A protein surface crowded with arginine and lysine poses an awkward chemical problem: its long, mobile side chains are already well solvated, and a partner must repay the cost of displacing that water. The site considered here mixes such residues with aromatic rings and loop backbone. It belongs to a GIY-YIG domain-containing protein from an unclassified Candidatus Omnitrophota bacterium, and the sequence may represent a single domain.

Target sequence: MAISYLLEIENEREKYIKIGGLGRLKFKKGTYIYVGSAKRNLIHRIKRHLRKEKKYFWHIDYFLKEKQVKIKRVWKTSEEECQVAAFLSGYAETVERFGSSDCKCRGHLFYVNSQNLSSLLKRIKADEIQI

Starting 64-residue minibinder: NEEEEEFELEDALDAIEKAPDVATFLELAATLREQYNASNSRVGRRFRRTYRRARRRFLRRLAQ

Predicted complex (target, then binder):
């Protein structure tokens, strides 16, 4: 059974970044949340996200490769990935079509207000993963 | 480390199946074929056995 995870990502400066087939997108300075899921390889998946040296598999890889972009914290939840993404889309700006290929969601990367993040994470029952 | 390489392949095949558009699919597929298609490793052989199923699943999803 898959477990959903969230990457809490800090982008230290505004930049246009090529995101695979989506083209060049503008990313504002601030905090982003990426929603993904993994079945039996969660820890491996998280370690891969933390690695800078890797082939590009997902949109998130293009974003995380940038020097000014870093993972600040990692969270997990038993809530289903697309349900988590749908919930966040009501409270944060969605990066359209980012990582959302197998559900009807608008995207799985969100630009969030850091002041509201703690309350949003509590509502989806997210627990921090120590990596 | 053979286990880590197998998890990497599983992530790659999942990414193929879930590619958000044709352009992303084509770029990823080219990367994976370059990396694995000629490889003699256990992971390379598994890639060749499983890639077509992953591609078929992607194409079926697009047709919906």
């Amino acid at each position: 059974m898959a477990i959903s995870y969230l990457l809490e990502i800090e982008n230290e400066r505004e930049k246009y970044i090529k995101i695979g087939g989506l083209g060049r997108l503008k990313f504002k300075k601030g905090t982003y949340i990426y929603v993904g899921s993994a079945k039996r390889n969660l820890i491996h998946r998280i370690k891969r996200h933390l690695r800078k040296e890797k082939k590009y598999f997902w949109h998130i890889d293009y974003f995380l490769k940038e020097k000014q972009v870093k993972i600040k914290r990692v969270w997990k939840t038993s809530e289903e990935e697309c349900q988590v993404a749908a919930f966040l889309s009501g409270y944060a700006e969605t990066v359209e079509r980012f990582g959302s290929s197998d559900c009807k969601c608008r995207g799985h990367l969100f630009y969030v207000n850091s002041q509201n993040l703690s309350s949003l994470l509590k509502r989806i029952k997210a627990d921090e993963i120590q990596i | 480390n053979e286990e880590e390489e197998e998890f990497e392949l599983e992530d790659a095949l999942d990414a193929i199946e879930k590619a958000p558009d044709v352009a992303t699919f084509l770029e990823l597929a080219a990367t994976l074929r370059e990396q694995y298609n000629a490889s003699n490793s256990r992971v390379g052989r598994r890639f060749r056995r499983t890639y077509r199923r992953a591609r078929r699943r992607f194409l079926r999803r697009l047709a919906q």

All structures are computed, and the effect of each change is inferred from them rather than measured. The starting design cannot be placed on the target with confidence. Every change is made to the binder and judged against the running best.

With E10->D and P20->K installed, the binder is predicted to be superior. A defined pose appears, in which the binder's loop residue K20 lies against target S101 and hydrogen-bonds to the backbone of S100, S101 and C103. D10, in helix 1, has no steady contact. Lysine supplies donors that proline lacks, a plausible explanation, although neither change is isolated. Both are carried forward.

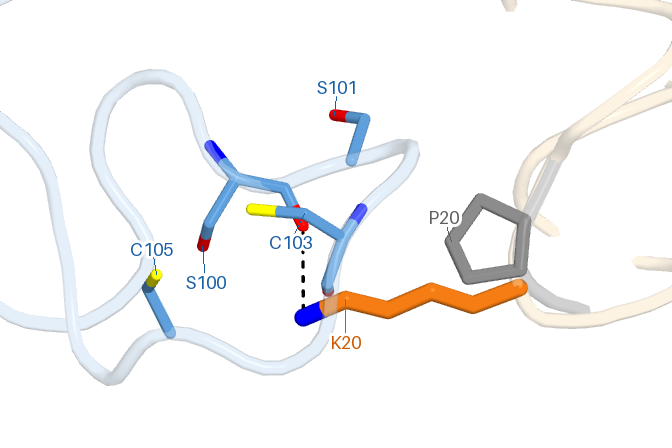
P20->K near target S100, S101 and C103, with the old binder laid onto the new pose, the old side chain gray, the new one orange and target residues blue. The close-ups each come from a single predicted structure, whose polar contacts are dashed; the text counts only contacts that most of the models share.

Together, K20->E and Q35->L hurt predicted binding severely, and no reliable pose remains. Glutamate cannot donate to backbone carbonyls as lysine can, while leucine cannot reproduce the hydrogen bond from Q35, in helix 2, to the backbone of target Y56. Either loss could be responsible.

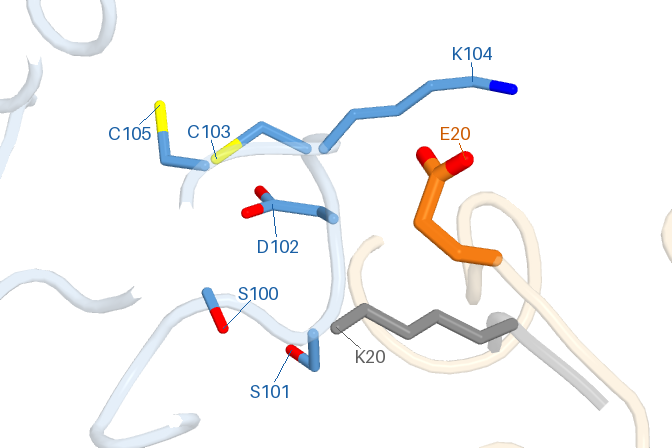
K20->E beside the target loop from S100 to C105.

The E8->R, Q35->A variant's engagement with the target likely fades sharply, again leaving its placement uncertain. In helix 1, E8 forms salt bridges with target R48 and R51, which an arginine would be expected to repel. Alanine also removes the polar group at 35, so the effects cannot be separated.

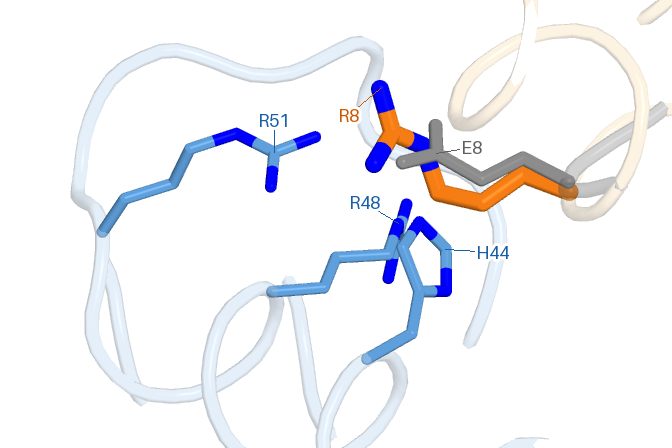
E8->R near target H44, R48 and R51, with the variant laid onto the earlier design's pose.

With E8->D alone, the modelled binder is superior. Aspartate keeps both salt bridges and hydrogen-bonds to target H44, against which glutamate merely rests. The shorter side chain seems to position the same charge more suitably, and D8 is retained.

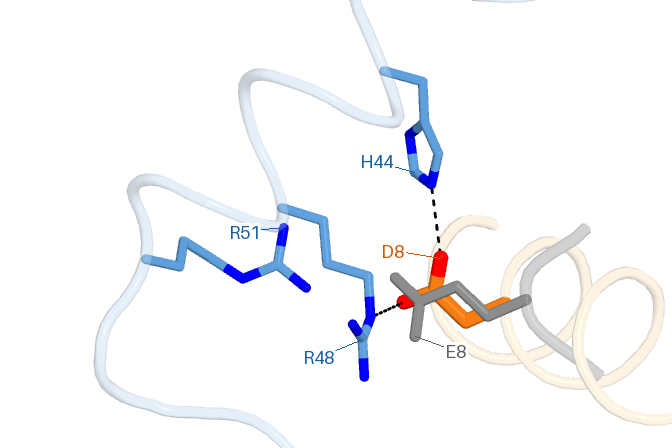
E8->D with target H44, R48 and R51.

The Q35->H change helps predicted binding and joins the running best. Like glutamine, histidine lies against target K55 and hydrogen-bonds to the Y56 backbone; elsewhere, binder K20 recovers its bond to target C103. A rigid ring may present the polar group better, but the unchanged local contacts do not establish this.

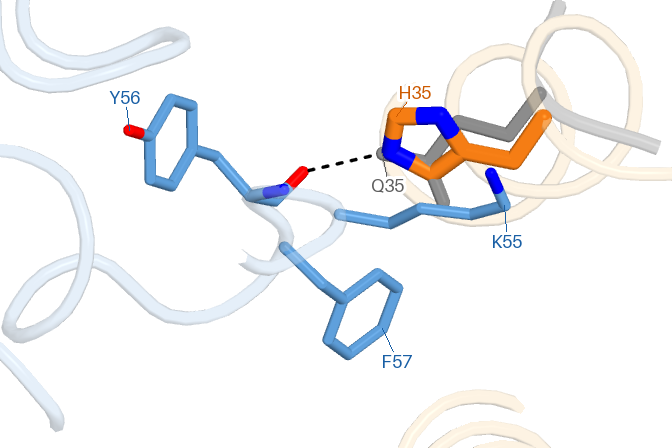
Q35->H with target K55, Y56 and F57.

The E4->Q variant's engagement likely fades. Both side chains touch target H44 from early in helix 1. Binder D14 gains a salt bridge to target K39, while K20 loses its bond to C103. Removing a negative charge near so basic a surface may be the cost, and E4 stays.

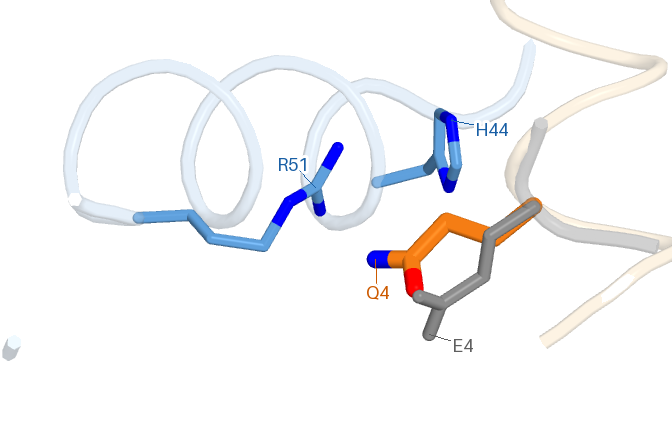
E4->Q with target H44 and R51.

With F7->E installed, the binder is expected to prove superior. The phenyl ring in helix 1 rests on target N41 and H44; glutamate keeps the H44 contact, reaches R40 and hydrogen-bonds to the N41 backbone. Binder D14 gains salt bridges to target K39 and R40, although E5 loses one to K55. This polar, cationic patch apparently suits an acid better than a ring, and E7 is kept.

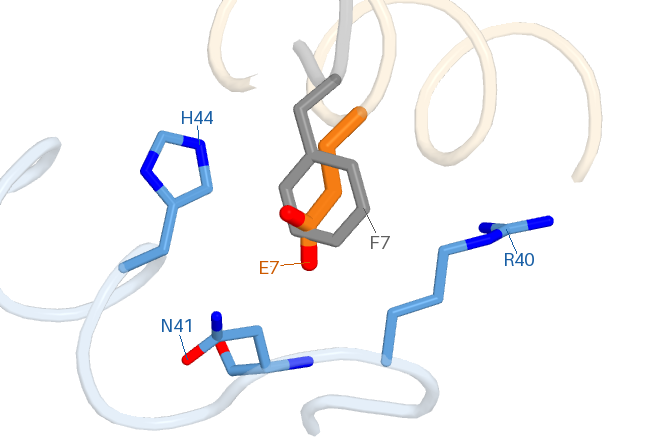
F7->E with target R40, N41 and H44.

The combination of A12->Q and A29->S is neutral for predicted binding. In helix 1, glutamine extends alanine's contact with target F57 to W58, while position 29, in helix 2, makes no lasting contact either way. Binder D8 loses its salt bridge to target R51, perhaps offsetting any gain. The running best is unchanged.

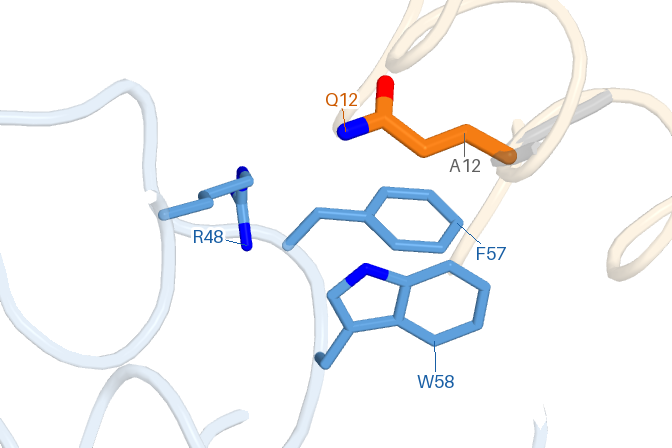
A12->Q with target R48, F57 and W58.

The A12->Q, L28->K, Y51->F variant's engagement likely intensifies. Q12 again spans target F57 and W58. In helix 2, K28 lies against F57 as leucine did, and could offer the ring a cation as well as a hydrocarbon stem. Position 51, in helix 3, has no steady contact before or after. Binder D10 and H35 now rest on target R40 and Y56, respectively, while E7 largely withdraws. No single change can be credited, and all three are carried forward.

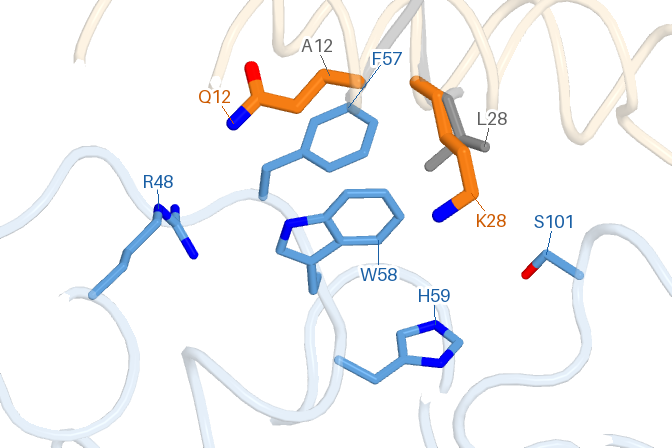
A12->Q and L28->K with target R48, F57, W58, H59 and S101.

With E7->P and L32->N installed, the binder is predicted to be far inferior, and no dependable pose is found. E7 only grazes target N41 and H44, but proline may distort helix 1. Asparagine, meanwhile, replaces a helix 2 leucine that covers target F57 with a small polar group. Either could disrupt the interface.

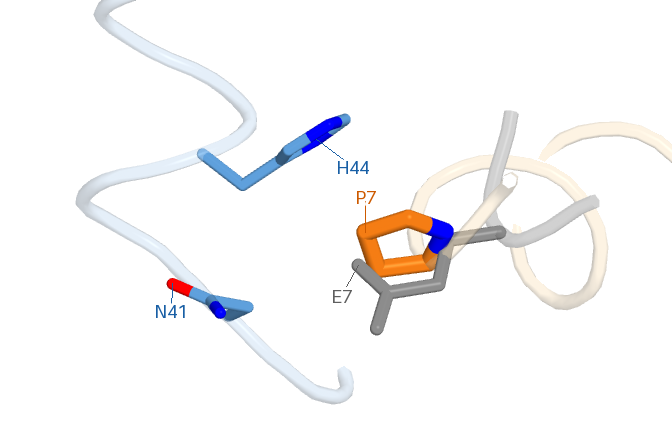
E7->P with target N41 and H44.

The H35->E change greatly hurts modelled binding. Glutamate still touches target K55 but loses both the contact with Y56 and the bond to its backbone; binder D8 also loses its salt bridge to target R48. Since glutamine and histidine can donate a hydrogen bond and a carboxylate cannot, a donor appears to matter more here than a charge complementary to K55.

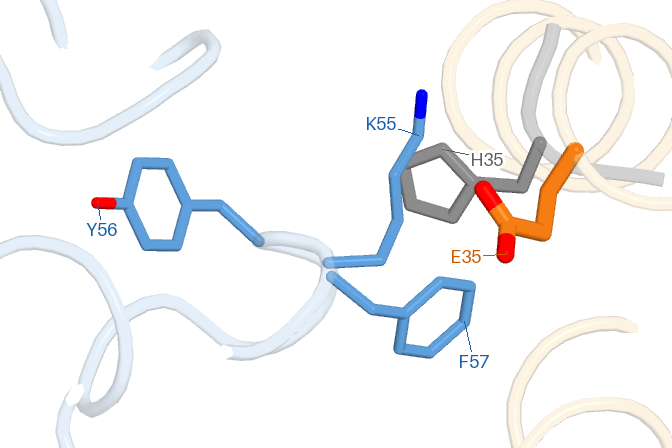
H35->E with target K55, Y56 and F57.

The Q12->I variant's engagement likely fades. Isoleucine still touches target F57 and W58, but binder D11 and D14 lose salt bridges to target R40 and K39, respectively, even as E4 and E5 gain others. The branched side chain may shift how helix 1 sits, and glutamine remains.

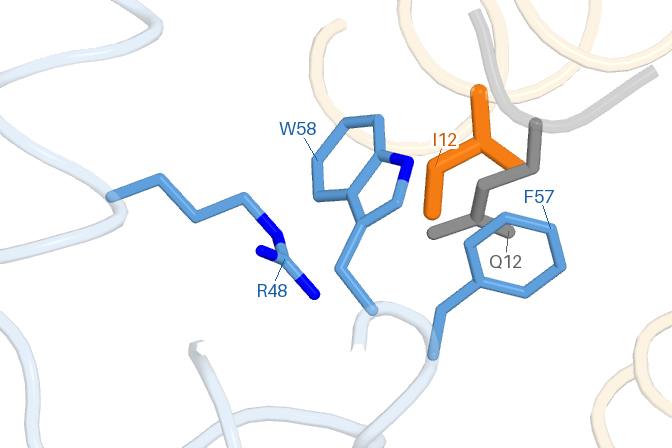
Q12->I with target R48, F57 and W58.

With D11->N installed, the binder is expected to be far inferior. From helix 1, aspartate forms salt bridges to both target R40 and R45, whereas asparagine only rests against R45. Binder D14 also loses its bridge to target K39. Because the two side chains are nearly the same size, the result points to the charge itself.

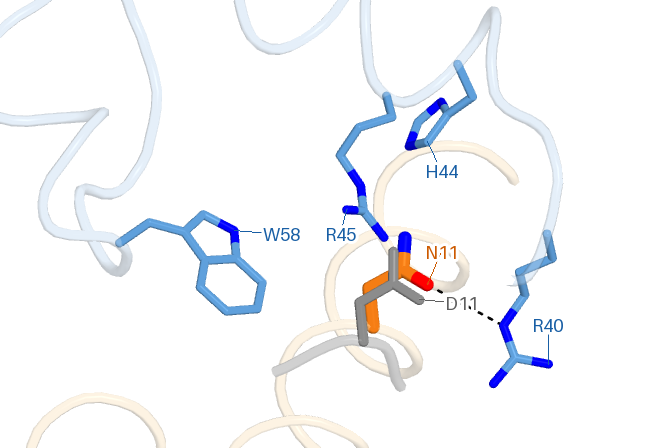
D11->N with target R40, H44, R45 and W58.

The K20->R change is neutral for predicted binding. Arginine preserves the hydrogen bonds to the backbone of target S100, S101 and C103, giving up only the packing against C103. Either long cationic donor seems to serve, and lysine stays.

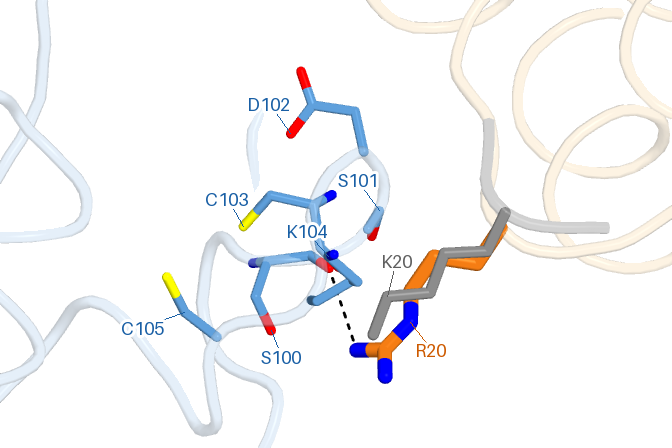
K20->R beside the target loop from S100 to C105.

The L32->M variant's engagement likely fades. Methionine covers target F57 as leucine does, while binder Y36 loses contact with target K55. Leucine's less flexible shape may fit better, though the contacts offer no clear explanation.

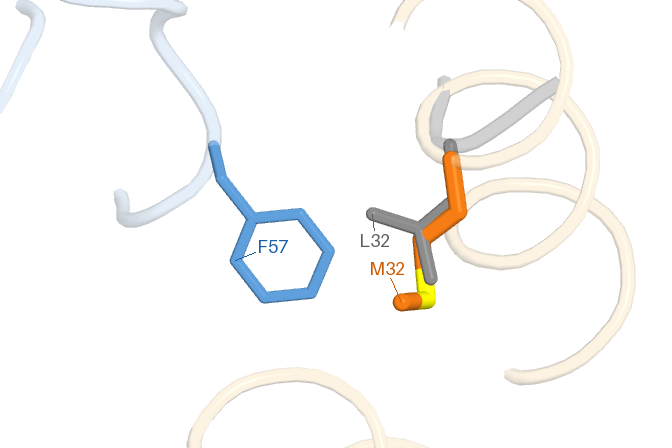
L32->M with target F57.

With E7->D installed, the binder is predicted to be equivalent. Glutamate skims target N41 and H44, and aspartate brushes these and R40 just as lightly. The length of the acid appears unimportant at this now peripheral position, and E7 remains.

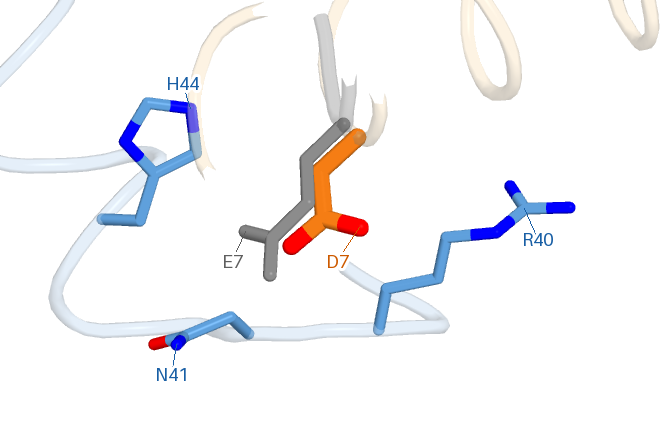
E7->D with target R40, N41 and H44.

The best design overall carries F7->E, E8->D, E10->D, A12->Q, P20->K, L28->K, Q35->H and Y51->F. Its modelled interface is confident, and it is predicted to bind far better than the starting design.

Final sequence: NEEEEEEDLDDQLDAIEKAKDVATFLEKAATLREHYNASNSRVGRRFRRTFRRARRRFLRRLAQ

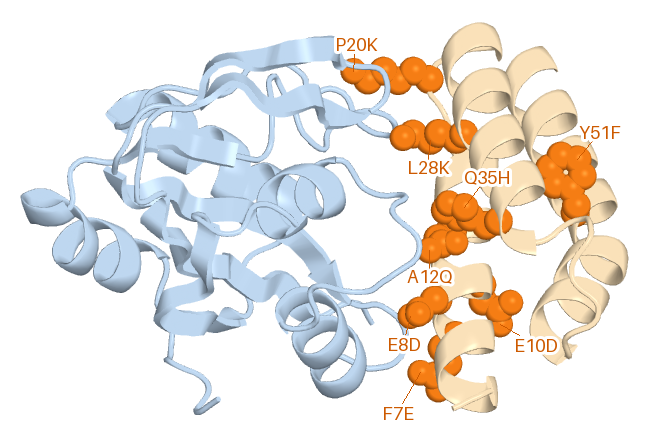
The whole final complex, with the target pale blue, the binder pale orange and side chains that differ from the start as orange spheres.

The predictions favor, first, an acidic face on binder helix 1. Aspartate at 11 pairs with target R40 and R45, aspartate at 8 with R48 and H44, and aspartate at 14 with K39 and R40, although position 14 is never varied. Glutamate is preferred to glutamine at 4 and to phenylalanine at 7, where aspartate also serves. Second, they favor covering target F57 and W58 with binder Q12, A15, I16, K28 and L32, with glutamine preferred to isoleucine at 12 and leucine to methionine at 32. Third, they favor hydrogen-bond donors facing the target's backbone: lysine or arginine at 20 for the S100 to C103 loop, and histidine at 35 for Y56.

The clearest things to avoid are neutralizing position 11 and placing an acid at 35, despite the target's positive charge nearby. Proline at 7, arginine at 8, glutamate at 20, asparagine at 32 and leucine or alanine at 35 are also suspect, though each is seen only alongside a second change.